The site on this bacterial transcriptional regulator poses a problem of mixed chemistry. Its helices and strands present leucine, isoleucine, valine and methionine side chains, with arginines and acidic residues close by. A partner must cover that nonpolar surface while leaving the charged groups either paired or in water.

Target sequence: MLVRPRCFFMLDSLITSKTRLRLLVKFFINADNHSHLRGLAEEFGESTNAIRKELNNLSEAGYLQKASEKNRISYSANTRHPLFFSLQDIIRKYIGLDTLVEEVLNRMGDVESVILTGDYANGLDTGTIDVSIKGNALNEEYLDILGKRIQEMIDRKVNFTVLGDNSQSGIILYNKAAE

The starting design, a three-helix minibinder of 63 residues: QPPSPMAIVRMAYFTFALILAADDDDLSDSQKRRKYESNKRLFIRSGGTEEDGEEQIEKIAAQ

The predicted pose of the binder on its target:
Amino acid sequence: MLVRPRCFFMLDSLITSKTRLRLLVKFFINADNHSHLRGLAEEFGESTNAIRKELNNLSEAGYLQKASEKNRISYSANTRHPLFFSLQDIIRKYIGLDTLVEEVLNRMGDVESVILTGDYANGLDTGTIDVSIKGNALNEEYLDILGKRIQEMIDRKVNFTVLGDNSQSGIILYNKAAE
Amino acid sequence: QPPSPMAIVRMAYFTFALILAADDDDLSDSQKRRKYESNKRLFIRSGGTEEDGEEQIEKIAAQ
């Protein structure tokens, strides 16, 4: 079994706390980011109790460091943590790829999930990129046209399969229910 | 050295985003260019190179 270094995967299945994921994104996408509890609660629209719990968890595990600034504690990423660069790389790739996938999906209809399947999901470059899409009111004619234009530009066929109520295993590129 | 399968998938998604911006009749030429550059930044963040990103944008702009 090969663990992939580039993150096309939904991080929600690995990091189930949405508050924790937001904190990791905030502090690891740019190590110079500093924030305090109240600022984070306002930024995320979450309670200070929820933020405090996760700040404590990440700090105790050594992922965040604290600095005293008069009457408040400033948090930032601990760049000396053994996993710092690996985690930063995962977070940056997650945000970059997730945003690219979302930009495409806004034009296709009411997309519920997108799953990479077939040879490319198994790490094989055989010429056809298989993508399964679950959703409602999908523009299947446009998907076909888009696939042909991409083939002309990258010399790889993109094969879209629309799923009804069925499920399919593969690398999840997008899942609306996971947020 | 040949690109990995995941690099190709990343390029495919980048190309998707470029085509969608290029085809958007509601965008001016300058707005399309801003979208190309924004998508290139995401492409690079996800592991792509500046050179590959610039090359693909030139392909889409040339039709």
């Amino acid at each position: 079994m090969l663990v992939r270094p580039r993150c096309f995967f939904m991080l929600d299945s690995l990091i189930t706390s949405k508050t924790r994921l937001r904190l990791l994104v905030k502090f690891f996408i740019n190590a110079d980011n500093h924030s305090h509890l109240r600022g984070l609660a306002e930024e995320f629209g979450e309670s200070t109790n929820a933020i405090r719990k996760e700040l404590n968890n990440l700090s105790e595990a050594g992922y965040l460091q604290k600095a005293s600034e008069k009457n408040r504690i400033s948090y930032s990423a601990n760049t000396r943590h053994p996993l710092f660069f690996s985690l930063q790389d995962i977070i940056r790739k997650y945000i970059g790829l997730d945003t690219l996938v979302e930009e495409v999906l806004n034009r296709m209809g009411d997309v519920e999930s997108v799953i990479l399947t077939g040879d490319y999901a198994n790490g094989l470059d055989t010429g056809t990129i298989d993508v399964s899409i679950k959703g409602n009111a999908l523009n299947e004619e446009y998907l076909d046209i888009l696939g042909k234009r991409i083939q002309e530009m990258i010399d790889r066929k993109v094969n879209f399969t629309v799923l009804g109520d069925n499920s399919q295993s593969g690398i999840i590129l997008y899942n609306k229910a996971a947020e | 050295q040949p690109p990995s399968p995941m690099a190709i998938v990343r390029m495919a998604y980048f190309t998707f985003a470029l085509i969608l911006a290029a085809d958007d009749d509601d965008l001016s030429d300058s707005q399309k260019r801003r979208k190309y550059e924004s998508n290139k930044r995401l492409f690079i963040r996800s592991g792509g190179t500046e050179e590959d990103g610039e090359e693909q944008i030139e392909k889409i702009a040339a039709q």

The binder's first helix supplied most of the interface, while the second lay against the target around L100 and the third against target M153. All structures and outcomes here were computed, and none was tested at the bench. Each variant was made from, and compared with, the best design up to that point, called the template.

## Variant 1: L20A and L42I

Together, L20A and L42I were predicted to stabilize the complex greatly. In the first helix, L20 had rested against target V104, R107 and Y142; alanine kept only the backbone hydrogen bond to R107. In the second, L42 had covered target T99 and L100, whereas isoleucine just grazed T99.

Elsewhere, binder M11 reached target I154, and binder K59 hydrogen-bonded to the backbone of target M153. Removing bulk may have let the helices settle better, although neither edit could be credited alone. This variant became the template.

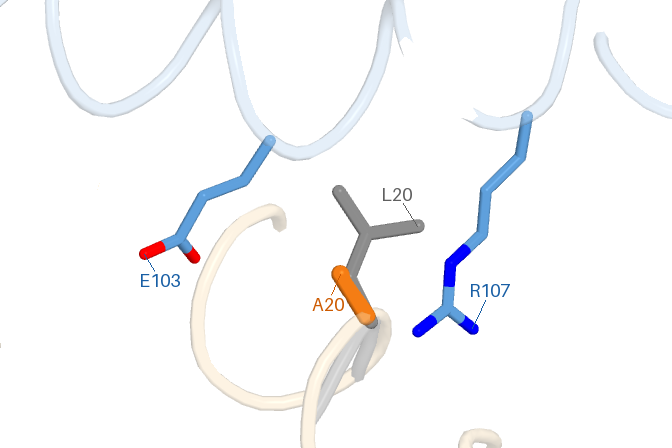
L20A near target E103 and R107, with the old binder laid onto the new pose, the old side chain gray, the new one orange and target residues blue. In every panel, a dashed line is a polar contact in that particular model; the text counts only contacts that most of the models share.

## Variant 2: Y13W and G47V

With Y13W and G47V, the design was far less likely to bind, by the model. Y13 had lain against target L100, V101 and L173, while G47, in a binder loop, had no consistent contact. No reliable pose emerged. The larger indole may have crowded the site, or valine may have strained a loop suited to glycine.

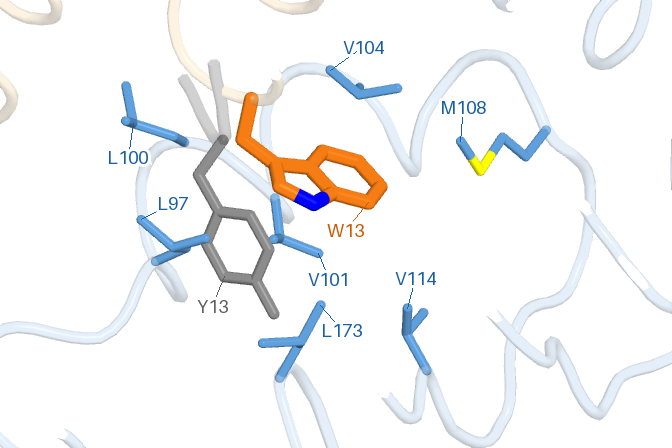
Y13W among target residues including L100, V101 and L173.

## Variant 3: V9I and A20D

The pair V9I and A20D was predicted to destabilize the complex severely. V9 had touched target L116 and Y120, but isoleucine retained only L116, and the binder shifted. D20 formed a salt bridge with target R107. That ion pair may not have repaid the cost of desolvating a carboxylate, or isoleucine's extra carbon may have spoiled a close fit.

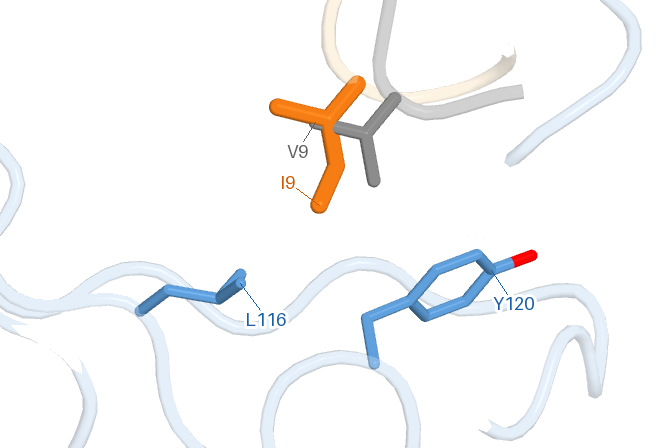
V9I beside target L116 and Y120.

## Variant 4: Y13I

Y13I alone made binding more likely, by the model. Isoleucine kept tyrosine's contacts with target L100 and V101 and exchanged L173 for L97. Binder R10 also reached target L97, and binder S46 met target G96. A compact side chain with no hydroxyl to bury plausibly suited this aliphatic patch, and the edit joined the template.

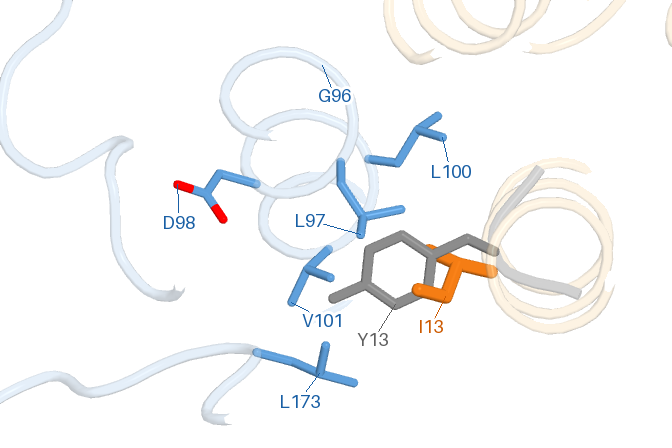
Y13I with target L97, L100, V101 and L173.

## Variant 5: I42Q and R45L

Predicted stability was essentially unchanged by I42Q and R45L, both in the second helix. Glutamine retained target T99 and L100 and added G96, while residue 45 moved from target I29 to R92 and G96. A salt bridge also formed between binder D24 and target R107, with no net benefit. This flank seemed tolerant of different chemistries, and neither edit was kept.

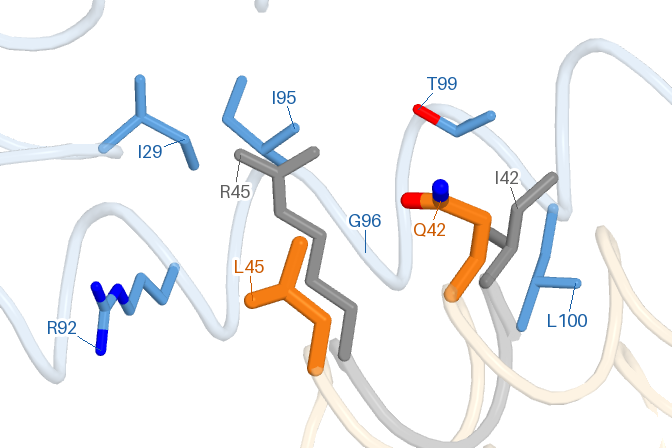
R45L and I42Q near target I29, R92, G96, T99 and L100.

## Variant 6: I60H

In the third helix, I60H was predicted to destabilize the complex. Both residues touched target M153, but a polar imidazole was probably a poorer partner for methionine than a hydrocarbon. The hydrogen bond from binder Q63 to target R149 also disappeared.

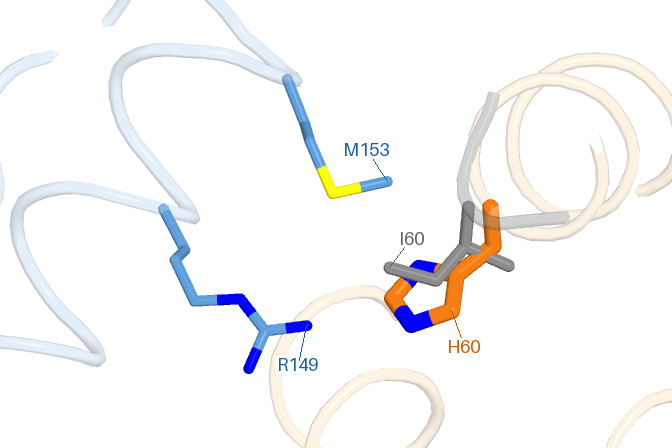
I60H beside target R149 and M153.

## Variant 7: F16L and I60Y

The model judged a variant carrying F16L and I60Y less likely to bind. F16 had contacted target V104, M108, L146 and I150; leucine lost M108 and added R149 and M153. Tyrosine stayed on target M153. The binder shifted, separating its V9 from target Y120 and its T15 from target I150, so the cost may have been spread along the first helix.

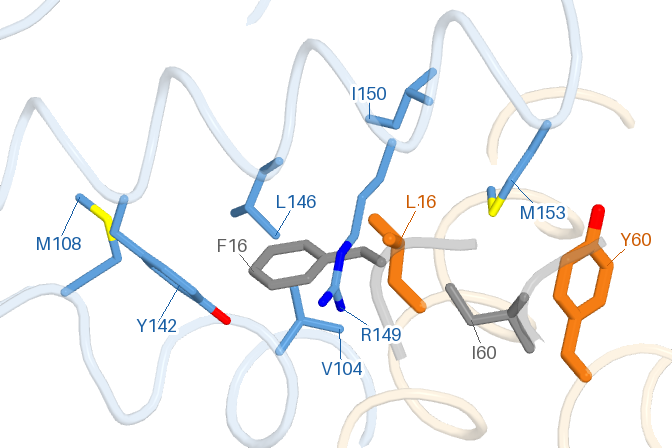
F16L and I60Y with target residues including V104, M108, I150 and M153.

## Variant 8: P5I and I19V

A large predicted destabilization followed P5I and I19V. Isoleucine preserved proline's contacts with target Y120 and the loop residues G123, L124 and D125, yet nearby binder V9 lost target L116 and Y120. The shorter residue 19 held target L146 and R149 but no longer reached I150 or M153. Packing thus thinned toward both ends of the first helix, and either edit could have been responsible.

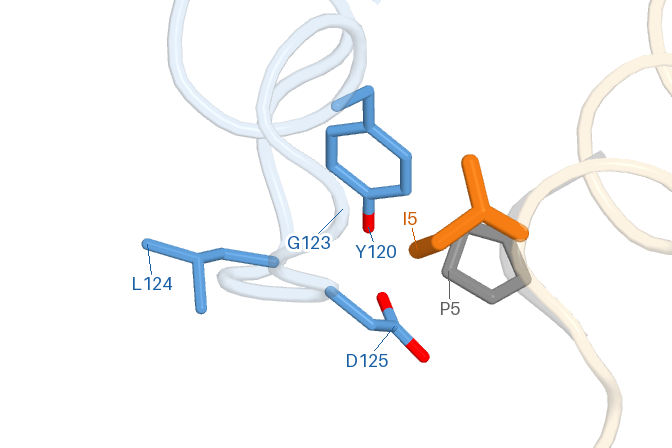
P5I against target Y120, G123, L124 and D125.

## Variant 9: F16L

On its own, F16L left the design about as likely to bind, by the model, and was not retained. Leucine gave up target M108 but kept V104, L146 and I150. The aromatic ring therefore appeared dispensable, which suggested that the loss in variant 7 came from I60Y or from the combination.

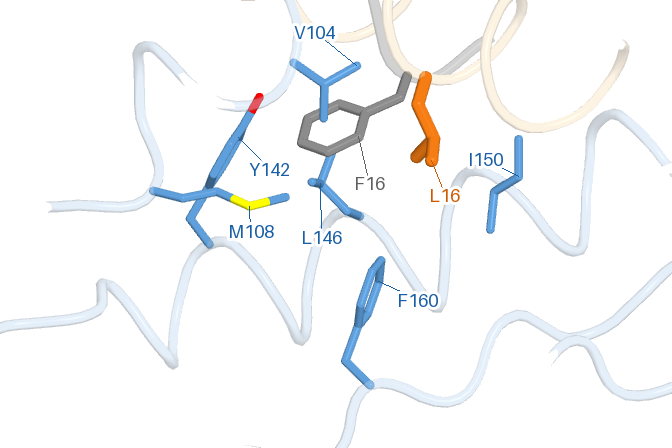
F16L among target V104, M108, L146 and I150.

## Variant 10: P5M and I42V

Combining P5M with I42V was predicted to destabilize the complex strongly. Methionine touched only target Y120, abandoning the loop from G123 to D125, and binder V9 lost Y120. Valine at 42 kept target L100 and traded T99 for G96. Since position 42 had already accepted glutamine, the loss of proline's compact fit against the loop was the likelier cause.

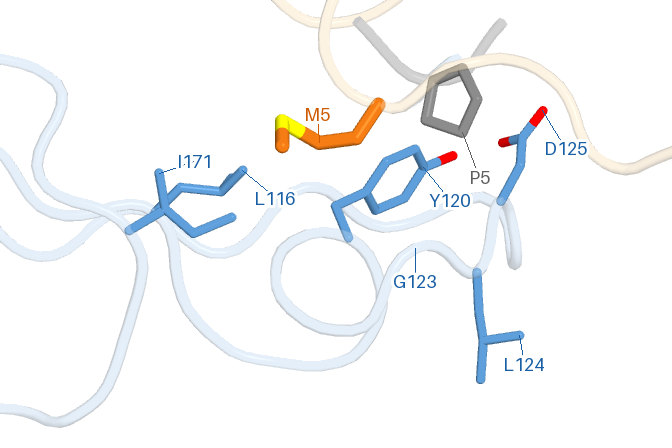
P5M near target Y120, G123, L124 and D125.

## Variant 11: F16V

F16V had no appreciable effect on predicted stability, and the template stood. Valine reached target V104 and I150 but fell short of M108 and L146. The additional contacts of phenylalanine apparently brought little net advantage.

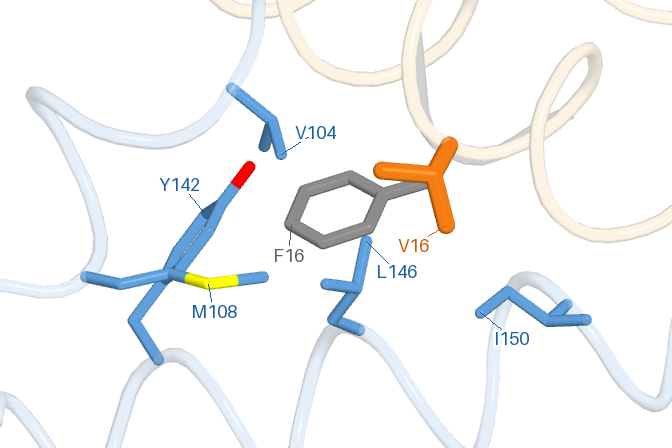
F16V with target V104, M108, L146 and I150.

## Variant 12: I13F and S46E

After I13F and S46E, the modelled likelihood of binding was much the same, and neither edit was carried forward. Phenylalanine kept target L97 and V101, lost L100 and extended to V131 and L173. Residue 46, formerly against target G96, hydrogen-bonded to T99 but brought its negative charge close to target D98. Gains and penalties may have cancelled.

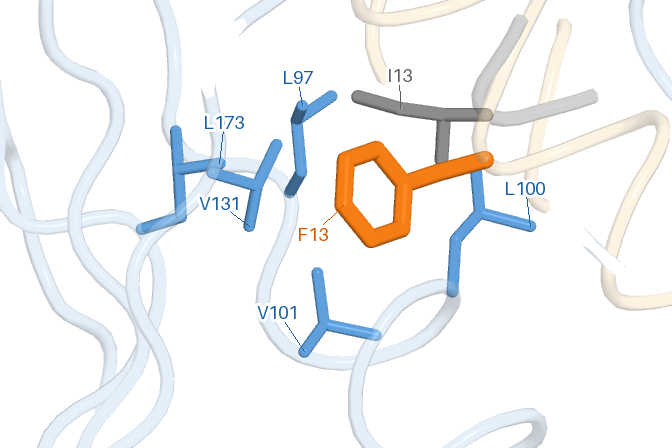
I13F among target L97, L100, V101, V131 and L173.

## Variant 13: M11L and F16A

M11L with F16A was predicted to stabilize the complex, and both entered the template. Leucine took over methionine's contact with target I154, while alanine retained V104 and I150 and relinquished M108 and L146. Binder T15 gained target I154, binder S46 gained K93, and binder Q56 gained M153. As in variant 1, trimming a large side chain may have helped other residues seat, though the less flexible leucine could also have contributed.

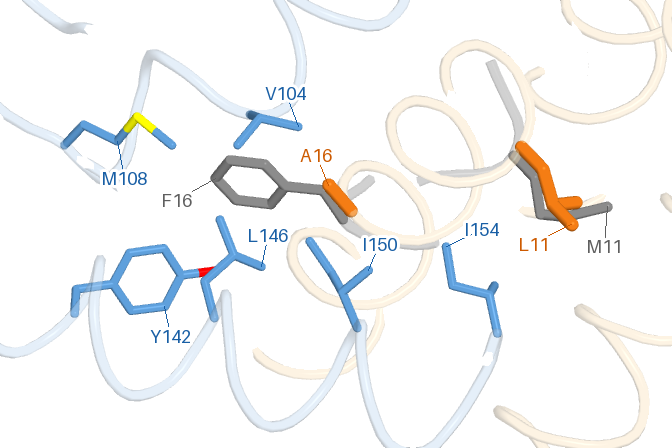
F16A and M11L near target V104, M108, L146, I150 and I154.

## Variant 14: P5R and A16L

By the model, P5R and A16L made binding far less likely. P5 had fitted against target Y120 and the adjoining loop, and A16 against target V104 and I150, but the variant could not be placed with confidence. Leucine at 16 had been tolerated in an earlier template, so suspicion fell mainly on the long, charged arginine.

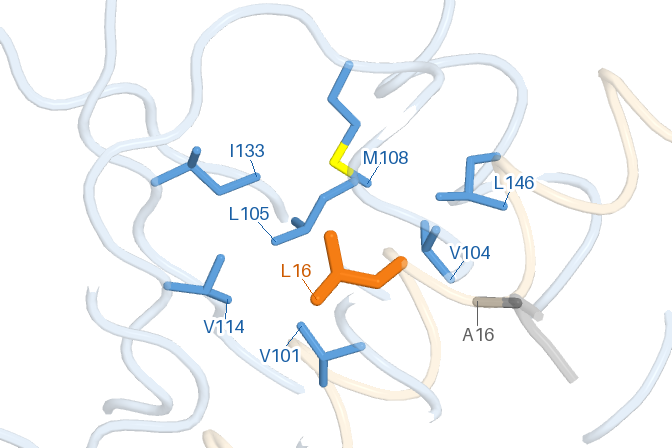
A16L near target V101, V104, M108 and L146, with the variant laid onto the template's pose.

## Variant 15: P5R and I8L

Paired with I8L, P5R again gave a large predicted destabilization. I8 had sat against target Y120, D125 and R156, next to the surface covered by binder P5. The new pose was too uncertain to interpret. The repeated outcome pointed toward arginine at 5, leaving the effect of I8L unresolved.

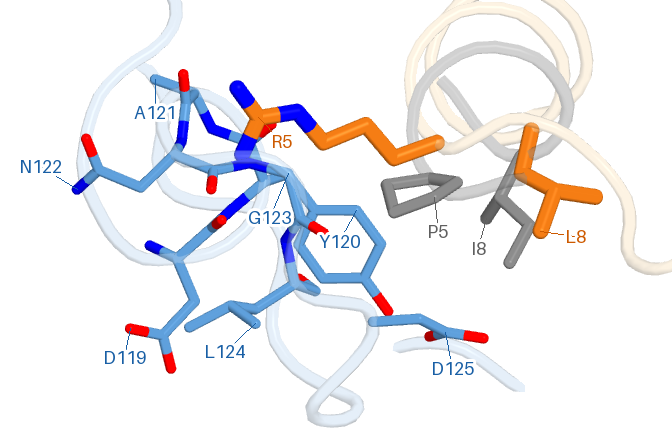
P5R and I8L near target Y120, G123, L124 and D125, with the variant superposed on the template's pose.

## Variant 16: V9Q

The single edit V9Q sharply lowered the modelled likelihood of binding. Valine had nestled against target L116 and Y120, and with glutamine no dependable arrangement was found. A longer side chain ending in an amide probably lacked both room and hydrogen-bond partners there.

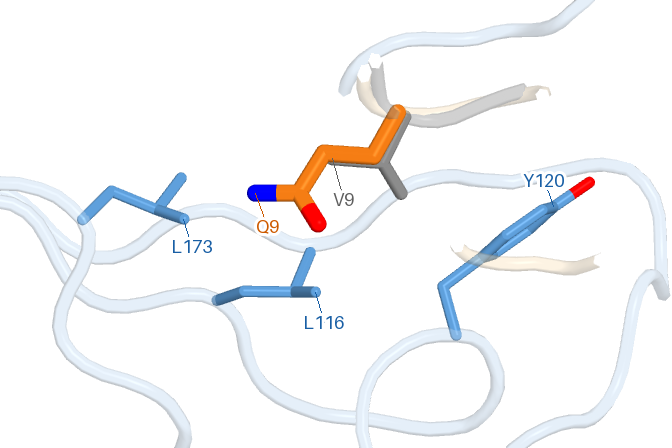
V9Q beside target L116, Y120 and L173, with the variant laid onto the template's pose.

## Variant 17: V9E and T15M

Introducing V9E and T15M was predicted to destabilize the complex greatly. V9 had contacted target L116 and Y120, and T15 had contacted target I150, M153 and I154; the variant had no trustworthy pose. Given the result with glutamine, a carboxylate at 9 could have sufficed to explain the loss, so methionine at 15 could not be judged.

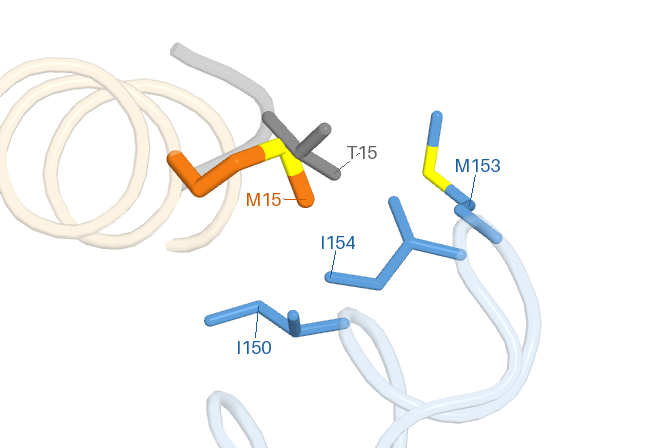
T15M near target I150, M153 and I154, with the variant overlaid on the template's pose.

## What the site favored

The best design was variant 13, which carried M11L, Y13I, F16A, L20A and L42I. By the model, it was far more likely to bind than the starting design, and its interface was predicted with confidence.

Final sequence: QPPSPMAIVRLAIFTAALIAAADDDDLSDSQKRRKYESNKRIFIRSGGTEEDGEEQIEKIAAQ

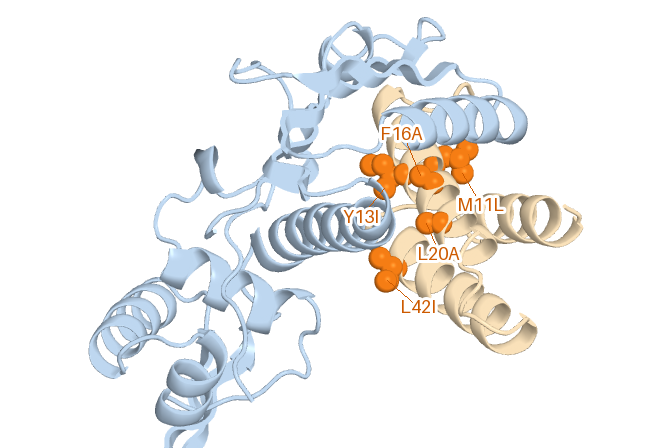
The final complex, with the target pale blue, the binder pale orange and the side chains that differ from the start as orange spheres.

The predictions favored a first helix anchored by P5, I8 and V9 around target Y120, and by T15 and I19 on target I150 and M153. The clearest preferences were for small, nonpolar valine at 9 and for isoleucine over tyrosine at 13. Every variant that replaced P5 fared far worse, as did those altering I8, T15 or I19, though always with a second edit present. Alanine sufficed at 16 and 20, leucine served at 11, and aliphatic I60 was preferred to a polar ring against target M153. The second helix was more permissive, and salt bridges joined binder D23 to target R149 and binder K35 to target E103.

On these predictions, the changes to avoid were longer or polar residues at 9, replacement of proline at 5, and bulk or charge added merely to gain a contact. The favored binder offered a close-fitting face of compact, mostly nonpolar side chains.